Client: A proline set in a helix marks the site my nanobody is meant to cover on a monooxygenase.

Target: MITIVAKNSIKQGKTEEFKLLAEKLINESRKESGCISYNLYEDSNNCNILTFIEEWENSEAINLHNNSEHFTSIVPKFGDLKQGQSEVNLYKRV

Starting binder: QVQLVESGGGLVQAGGSLRLSCAASGFTFSPEIMAWYRQAPGKQRELVAAISILGGTHYADFVKGRFTISRGNAKNTVYLQMNSLSVEDTAVYYCATLAWDLGGRRGWYWGQGTQVTVSS

Predicted starting complex, target first:
């Protein structure tokens, strides 16, 4: 099991648009057989920080996700909404 | 540092063709997504096309089969073949990538843009 934490800083005034796109991405990603969970969280102290927390069965499942139609069609639409680069970290359960 | 350099823009008559190229460098792995966006004067920048590392493609509805995105992973290049151009395609076209930089950060990186002008 692999956990992905993808922290995104969103441009001011763009969080609702980001959330609408993210809802579509989440719904399609949850249909993937290798997806254990896929959720979006708002930082309690900063509403412009939105973080995906995802759980995948293995690295092959993540590779399929990164090449999926919903990833390729939706994720580019985030590019203009984000401020700076995302912080993405991968974890395994100990 | 990640750098993207576009080329191939210019002036073309309606019905004509152009091929845009973008060379990307300065990242740890091949970009997960390479994409083209455009921005016409007074409009929001909009996605034109995107391509995944395995060659899966997505096109905006306005493309209607006229454009083809492709990538060369060995050289980290992305191309946009634009056919049947109309005046409405006039814009600055930007190359963009979703990639991991050398500092381990994942994000969108943008080129400076190349002008495409379609005359009637």
């Amino acid at each position: 099991m692999i956990t992905i934490v993808a922290k995104n800083s969103i441009k001011q005034g763009k969080t609702e648009e980001f959330k609408l796109l993210a809802e579509k991405l989440i719904n399609e990603s949850r249909k993937e057989s290798g997806c254990i969970s896929y959720n979006l969280y708002e930082d309690s102290n900063n509403c412009n920080i939105l973080t995906f927390i995802e759980e995948w069965e293995n690295s092959e499942a993540i590779n399929l996700h990164n090449n999926s139609e919903h990833f390729t069609s939706i994720v580019p639409k985030f590019g203009d909404l984000k401020q700076g680069q995302s912080e993405v970290n991968l974890y395994k359960r100990v | 540092q990640v750098q993207l350099v576009e080329s191939g823009g210019g002036l073309v008559q309606a019905g004509g063709s152009l091929r845009l190229s973008c060379a990307a460098s300065g990242f740890t792995f091949s970009p997960e997504i390479m994409a083209w966006y455009r921005q016409a004067p007074g409009k929001q920048r909009e996605l034109v096309a995107a391509i995944s590392i395995l060659g899966g493609t997505h096109y905006a509805d306005f493309v209607k089969g006229r454009f083809t995105i492709s990538r060369g992973n060995a050289k980290n290049t992305v191309y946009l073949q634009m056919n049947s151009l109309s005046v409405e395609d006039t814009a600055v076209y930007y190359c963009a990538t979703l990639a991991w930089d050398l500092g381990g950060r994942r994000g969108w990186y943008w080129g400076q843009g190349t002008q495409v002008t379609v005359s009637s």

Consultant: That is target Pro76. The site also includes Asn67, Phe71 and a strand carrying Ser86 and Val88, with each chain numbered sequentially rather than by antibody convention. Every structure and effect here comes from computational prediction, not measurement.

Client: I'm planning I33L in CDR1, where Ile33 rests against target Phe71 and Thr72. What happens to binding?

Consultant: Predicted binding increases, so this mutant becomes the parent sequence. Leu33 keeps both contacts and adds target Val75 and Pro76, probably because branching farther from the backbone fits this surface better.

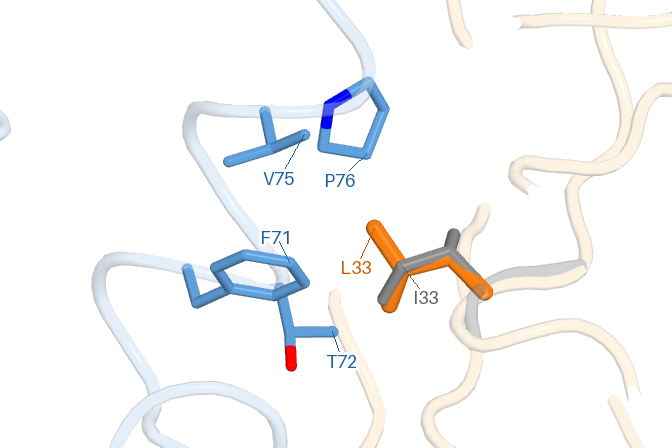
I33L beside target Phe71, Thr72, Val75 and Pro76, with the old side chain gray, the new orange and target residues blue. The close-ups each come from a single predicted structure, whose polar contacts are dashed; the description keeps to bonds found in a majority of the models.

Client: In CDR3, Gly107's backbone hydrogen-bonds to target Gln85. Does G107Q make a better binder?

Consultant: No, a far worse one in the prediction. No reliable pose emerges; perhaps the loop needs glycine's small size or flexibility.

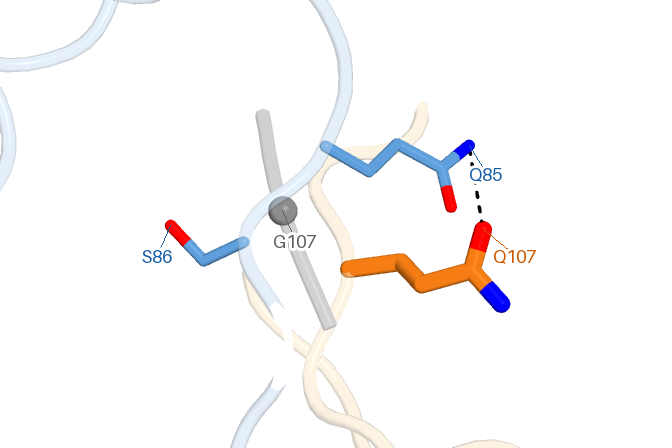
G107Q beside target Gln85 and Ser86.

Client: In CDR2, Ser52 and Leu54 both touch and hydrogen-bond to target Asn67, Leu54 bonding through its backbone. Judge S52D+L54S: does binding drop?

Consultant: Yes, predicted binding drops steeply, and the binder's placement becomes uncertain. Added charge or lost packing could be responsible.

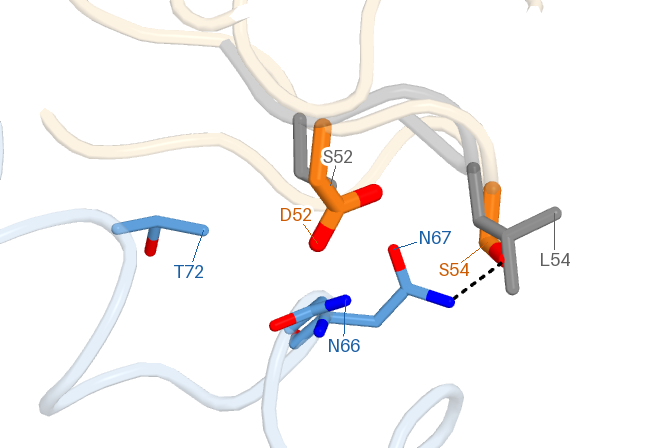
S52D+L54S near target Asn66, Asn67 and Thr72.

Client: Would I regret ordering L54E+R106N? Leu54 meets target Asn67, while Arg106 pairs backbones with target Ser86 and touches Val88.

Consultant: Probably; modelled binding gets worse. The Asn67 and Val88 contacts survive, but the Ser86 bond goes, as does binder Gly107's bond to target Gln85. That suggests a loosened CDR3, though neither edit is isolated.

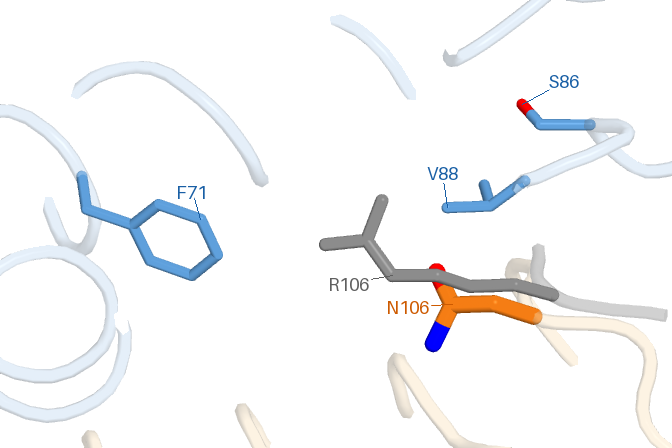
R106N near target Phe71, Ser86 and Val88.

Client: Trp108 covers target Val75, Pro76 and Gly79, and its backbone bonds to Gln85. What happens with W108N?

Consultant: Expected binding decreases sharply, with no dependable pose. Small, polar asparagine presumably cannot replace a broad ring over this nonpolar patch.

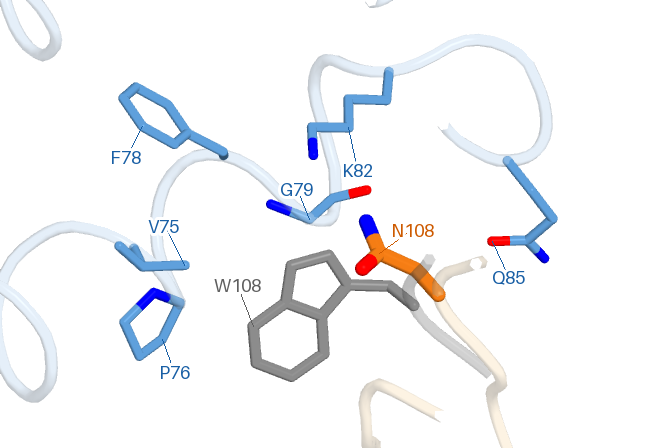
W108N laid onto the parent sequence's pose, near target Val75, Pro76, Gly79 and Gln85.

Client: Leu98 leans on target Phe71. Does L98I improve the binder?

Consultant: No, it is predicted to be far worse. Ile98 only grazes target Val75, and binder Leu33 also loses Phe71, although Trp108 gains target Lys82. Branching next to the backbone seems to fit poorly here.

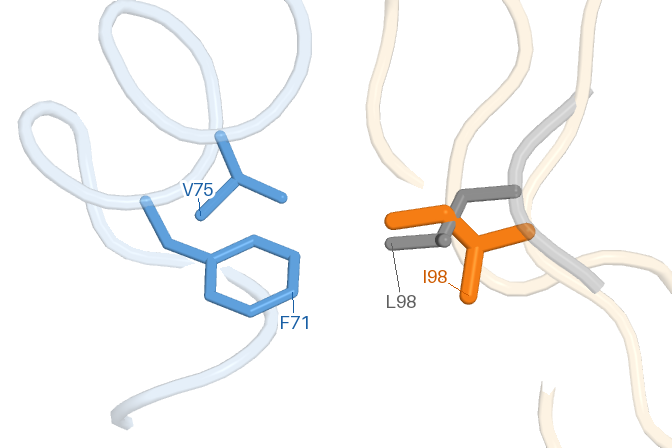
L98I beside target Phe71 and Val75.

Client: Gly56 just brushes target Thr72. Does binding drop with G56V?

Consultant: No, computed binding climbs greatly, and the edit joins the parent sequence. Val56 settles against target Asn67, plausibly adding contact surface while stiffening CDR2.

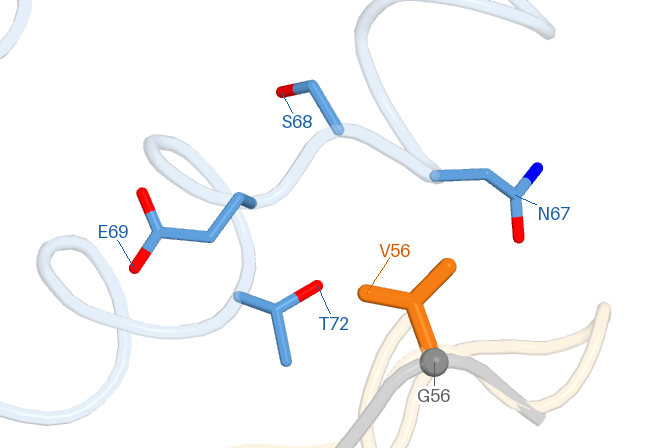
G56V near target Asn67, Ser68, Glu69 and Thr72.

Client: Would I regret S52K, given Ser52's hydrogen bond to target Asn67?

Consultant: Probably; predicted binding gets much worse. There is no convincing pose, perhaps because lysine is too long for the space.

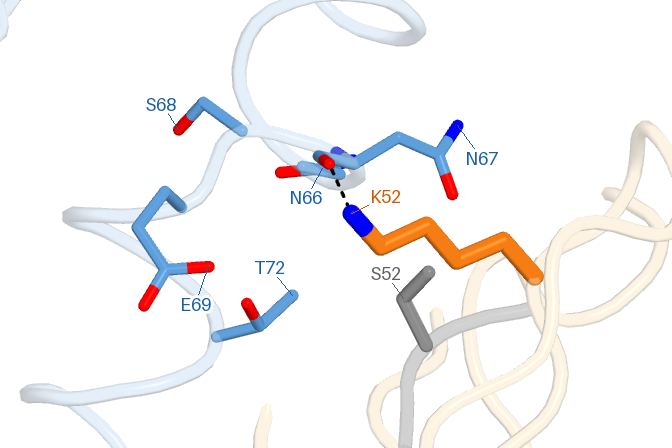
S52K near target Asn66, Asn67 and Glu69.

Client: What happens with L33I+S52K? Leu33 touches target Phe71, Thr72, Val75 and Pro76, and Ser52 bonds to target Asn67.

Consultant: Modelled binding decreases heavily, again without a trustworthy pose. S52K does that alone, so the effect of restoring isoleucine is hidden.

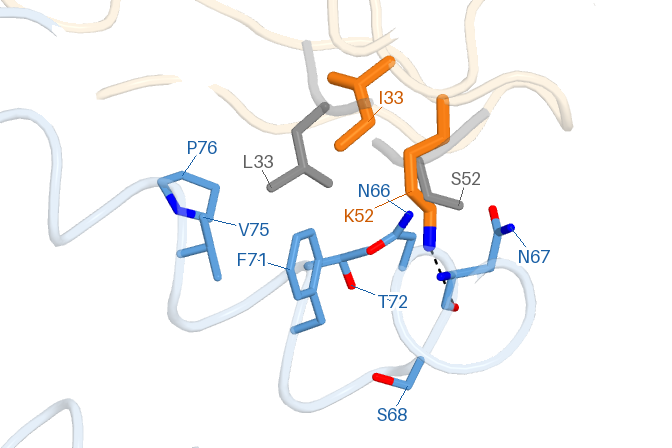
L33I+S52K near target Asn67, Phe71, Thr72 and Pro76.

Client: His58 lies against target Thr72 and Ser73. Does H58Y make a better binder?

Consultant: No, the prediction is about the same, and the parent sequence stays. Tyr58 touches the same pair, so either ring apparently serves.

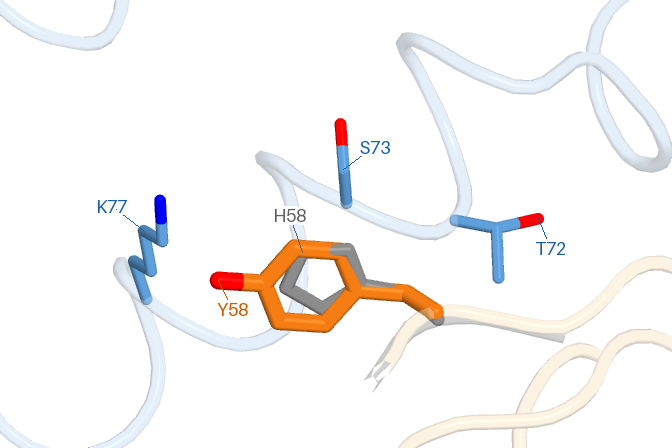
H58Y near target Thr72, Ser73 and Lys77.

Client: Judge S52Q, replacing the serine bonded to target Asn67: does binding drop?

Consultant: Yes, predicted binding plunges, leaving the pose unresolved. Glutamine is neutral, which suggests that size matters even without charge.

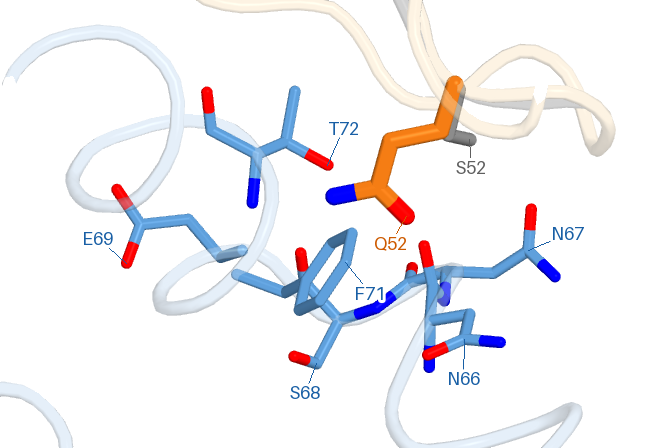
S52Q laid onto the parent sequence's pose, near target Asn66, Asn67 and Thr72.

Client: Would I regret H58Y+R106F? His58 touches target Thr72 and Ser73; Arg106 meets target Ser86 and Val88.

Consultant: No, expected binding improves, and both edits enter the parent sequence. Those contacts persist, while binder Glu32 gains a hydrogen bond to target Asn66 and binder Arg105 touches target Gln85. Since H58Y alone changes little, Phe106 probably drives the gain, alone or with Tyr58; its ring may suit nonpolar Val88.

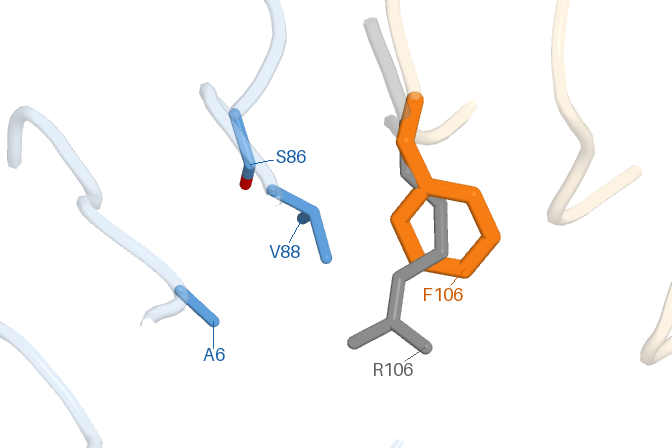
R106F near target Ala6, Ser86 and Val88.

Client: I'm planning V56G+Y58R. Val56 now only skims target Asn67, Ser68, Glu69 and Thr72, while Tyr58 rests on Thr72 and Ser73. What happens?

Consultant: Computed binding decreases, and the pose shifts. Gly56's backbone bonds to target Asn67, and Arg58 bonds to target Asn67, Ser68 and Thr72, but binder Leu33 loses target Phe71 and Thr72. The new hydrogen bonds apparently fail to repay the lost packing.

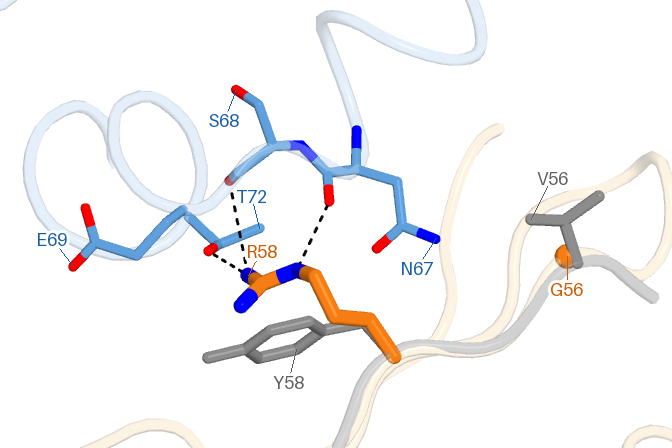
V56G+Y58R near target Asn67, Ser68, Glu69 and Thr72, with the old binder laid onto the new pose.

Client: Ser52 bonds to target Asn67, and Leu98 touches target Phe71. Is S52H+L98V a better binder?

Consultant: No, a far worse one by prediction, with no secure placement. Histidine's bulk, valine's shorter reach or both could explain it.

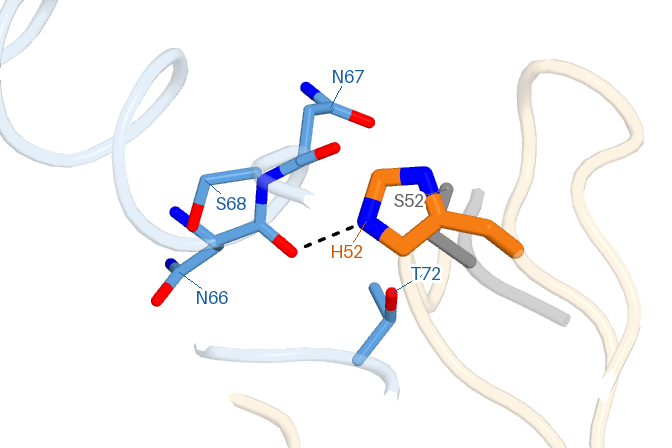
S52H near target Asn66, Asn67, Ser68 and Thr72.

Client: S52A removes the hydroxyl from the serine bonded to target Asn67. Does binding drop?

Consultant: No, predicted binding holds about steady, and the parent sequence keeps serine. Ala52 touches Asn67 without the hydrogen bond, so smallness seems to matter more than that bond.

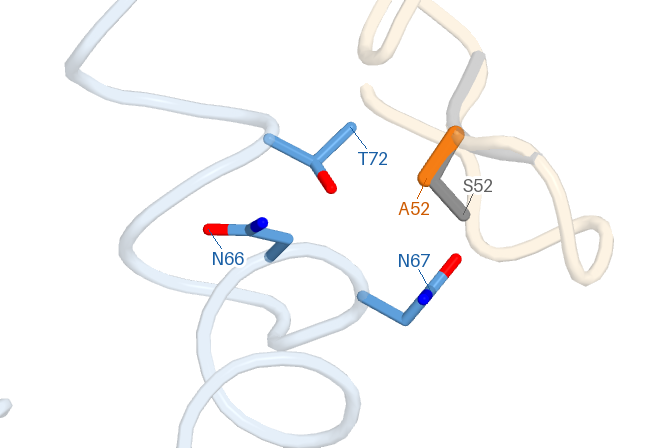
S52A near target Asn66, Asn67 and Thr72.

Client: Would I regret W108A, removing the ring over target Val75, Pro76 and Gly79?

Consultant: Probably; modelled binding gets worse. Ala108 keeps only the backbone bond to target Gln85, and binder Leu98 moves from target Phe71 to Val75 and Pro76. That may partly compensate for the missing ring.

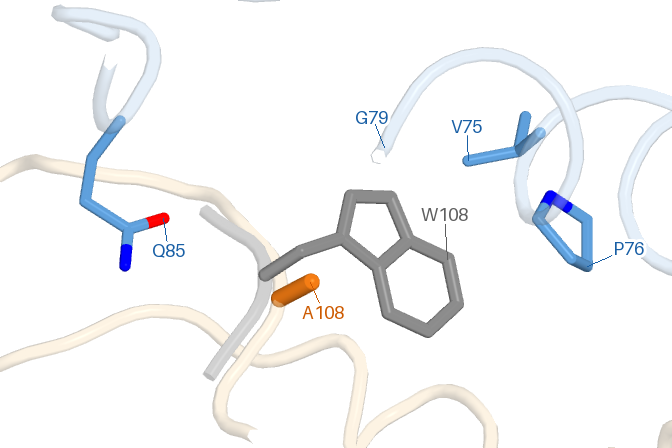
W108A near target Val75, Pro76, Gly79 and Gln85.

Client: Ser52 and Leu54 both hold target Asn67. What happens with S52H+L54N?

Consultant: Expected binding decreases severely, and no clear pose forms. Crowding at binder position 52 is plausible, though L54N may contribute.

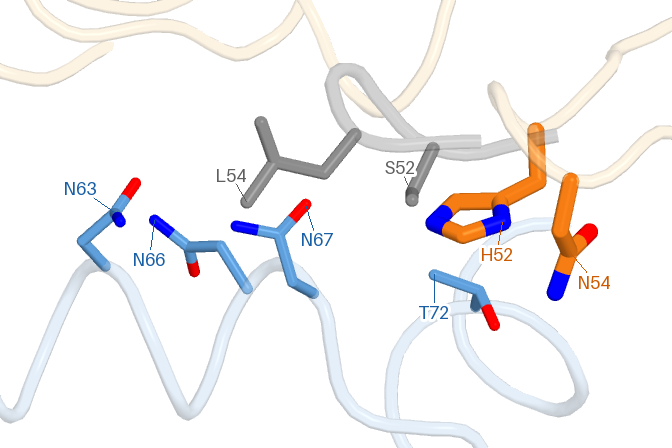
S52H+L54N near target Asn63, Asn66, Asn67 and Thr72.

Client: Does L98T, replacing the leucine against target Phe71, make a better binder?

Consultant: No, it is computed to be much worse. Thr98 makes no consistent target contact, and binder Arg105 loses target Gln85, though Trp108 gains target Lys82. Like isoleucine, threonine branches early and probably cannot reach Phe71.

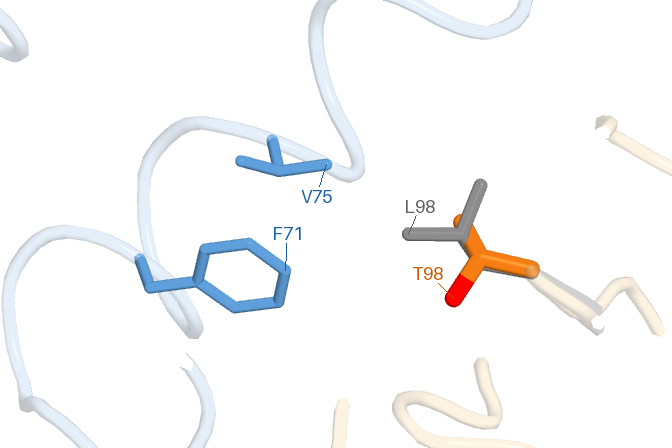
L98T beside target Phe71 and Val75.

Client: Which mutant ranks highest overall?

Consultant: I33L+G56V+H58Y+R106F, which has a confidently modelled interface and is predicted to bind far better than the start.

Its sequence: QVQLVESGGGLVQAGGSLRLSCAASGFTFSPELMAWYRQAPGKQRELVAAISILGVTYYADFVKGRFTISRGNAKNTVYLQMNSLSVEDTAVYYCATLAWDLGGRFGWYWGQGTQVTVSS

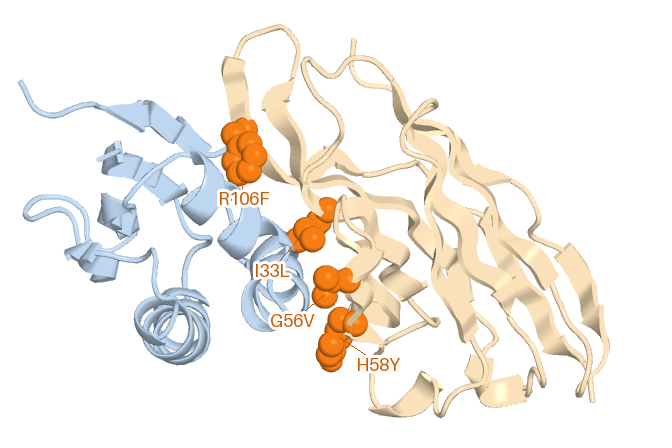
The whole complex, with the target pale blue, the binder pale orange and side chains differing from the start as orange spheres.

Client: So what does this target want from a binder?

Consultant: The predictions favor well-shaped nonpolar cover over the target's helical surface from Phe71 to Gly79: leucine at binder positions 33 and 98, and tryptophan at 108. Along target Gln85 to Val88, they favor CDR3 backbone hydrogen bonds, with glycine at 107 and probably phenylalanine at 106. Near target Asn67, they favor serine or alanine at binder position 52 and valine over glycine at 56, while 58 accepts histidine or tyrosine.

The framework also takes part, with Tyr37 on target Pro76 and Arg45 in a salt bridge with target Asp80, though no mutant tests either. Binder Leu54 changes only alongside other edits, so its own importance is uncertain.

The predictions argue against bulk at 52, early branching at 98, small replacements at 108, and trading packing on target Phe71 for extra hydrogen bonds.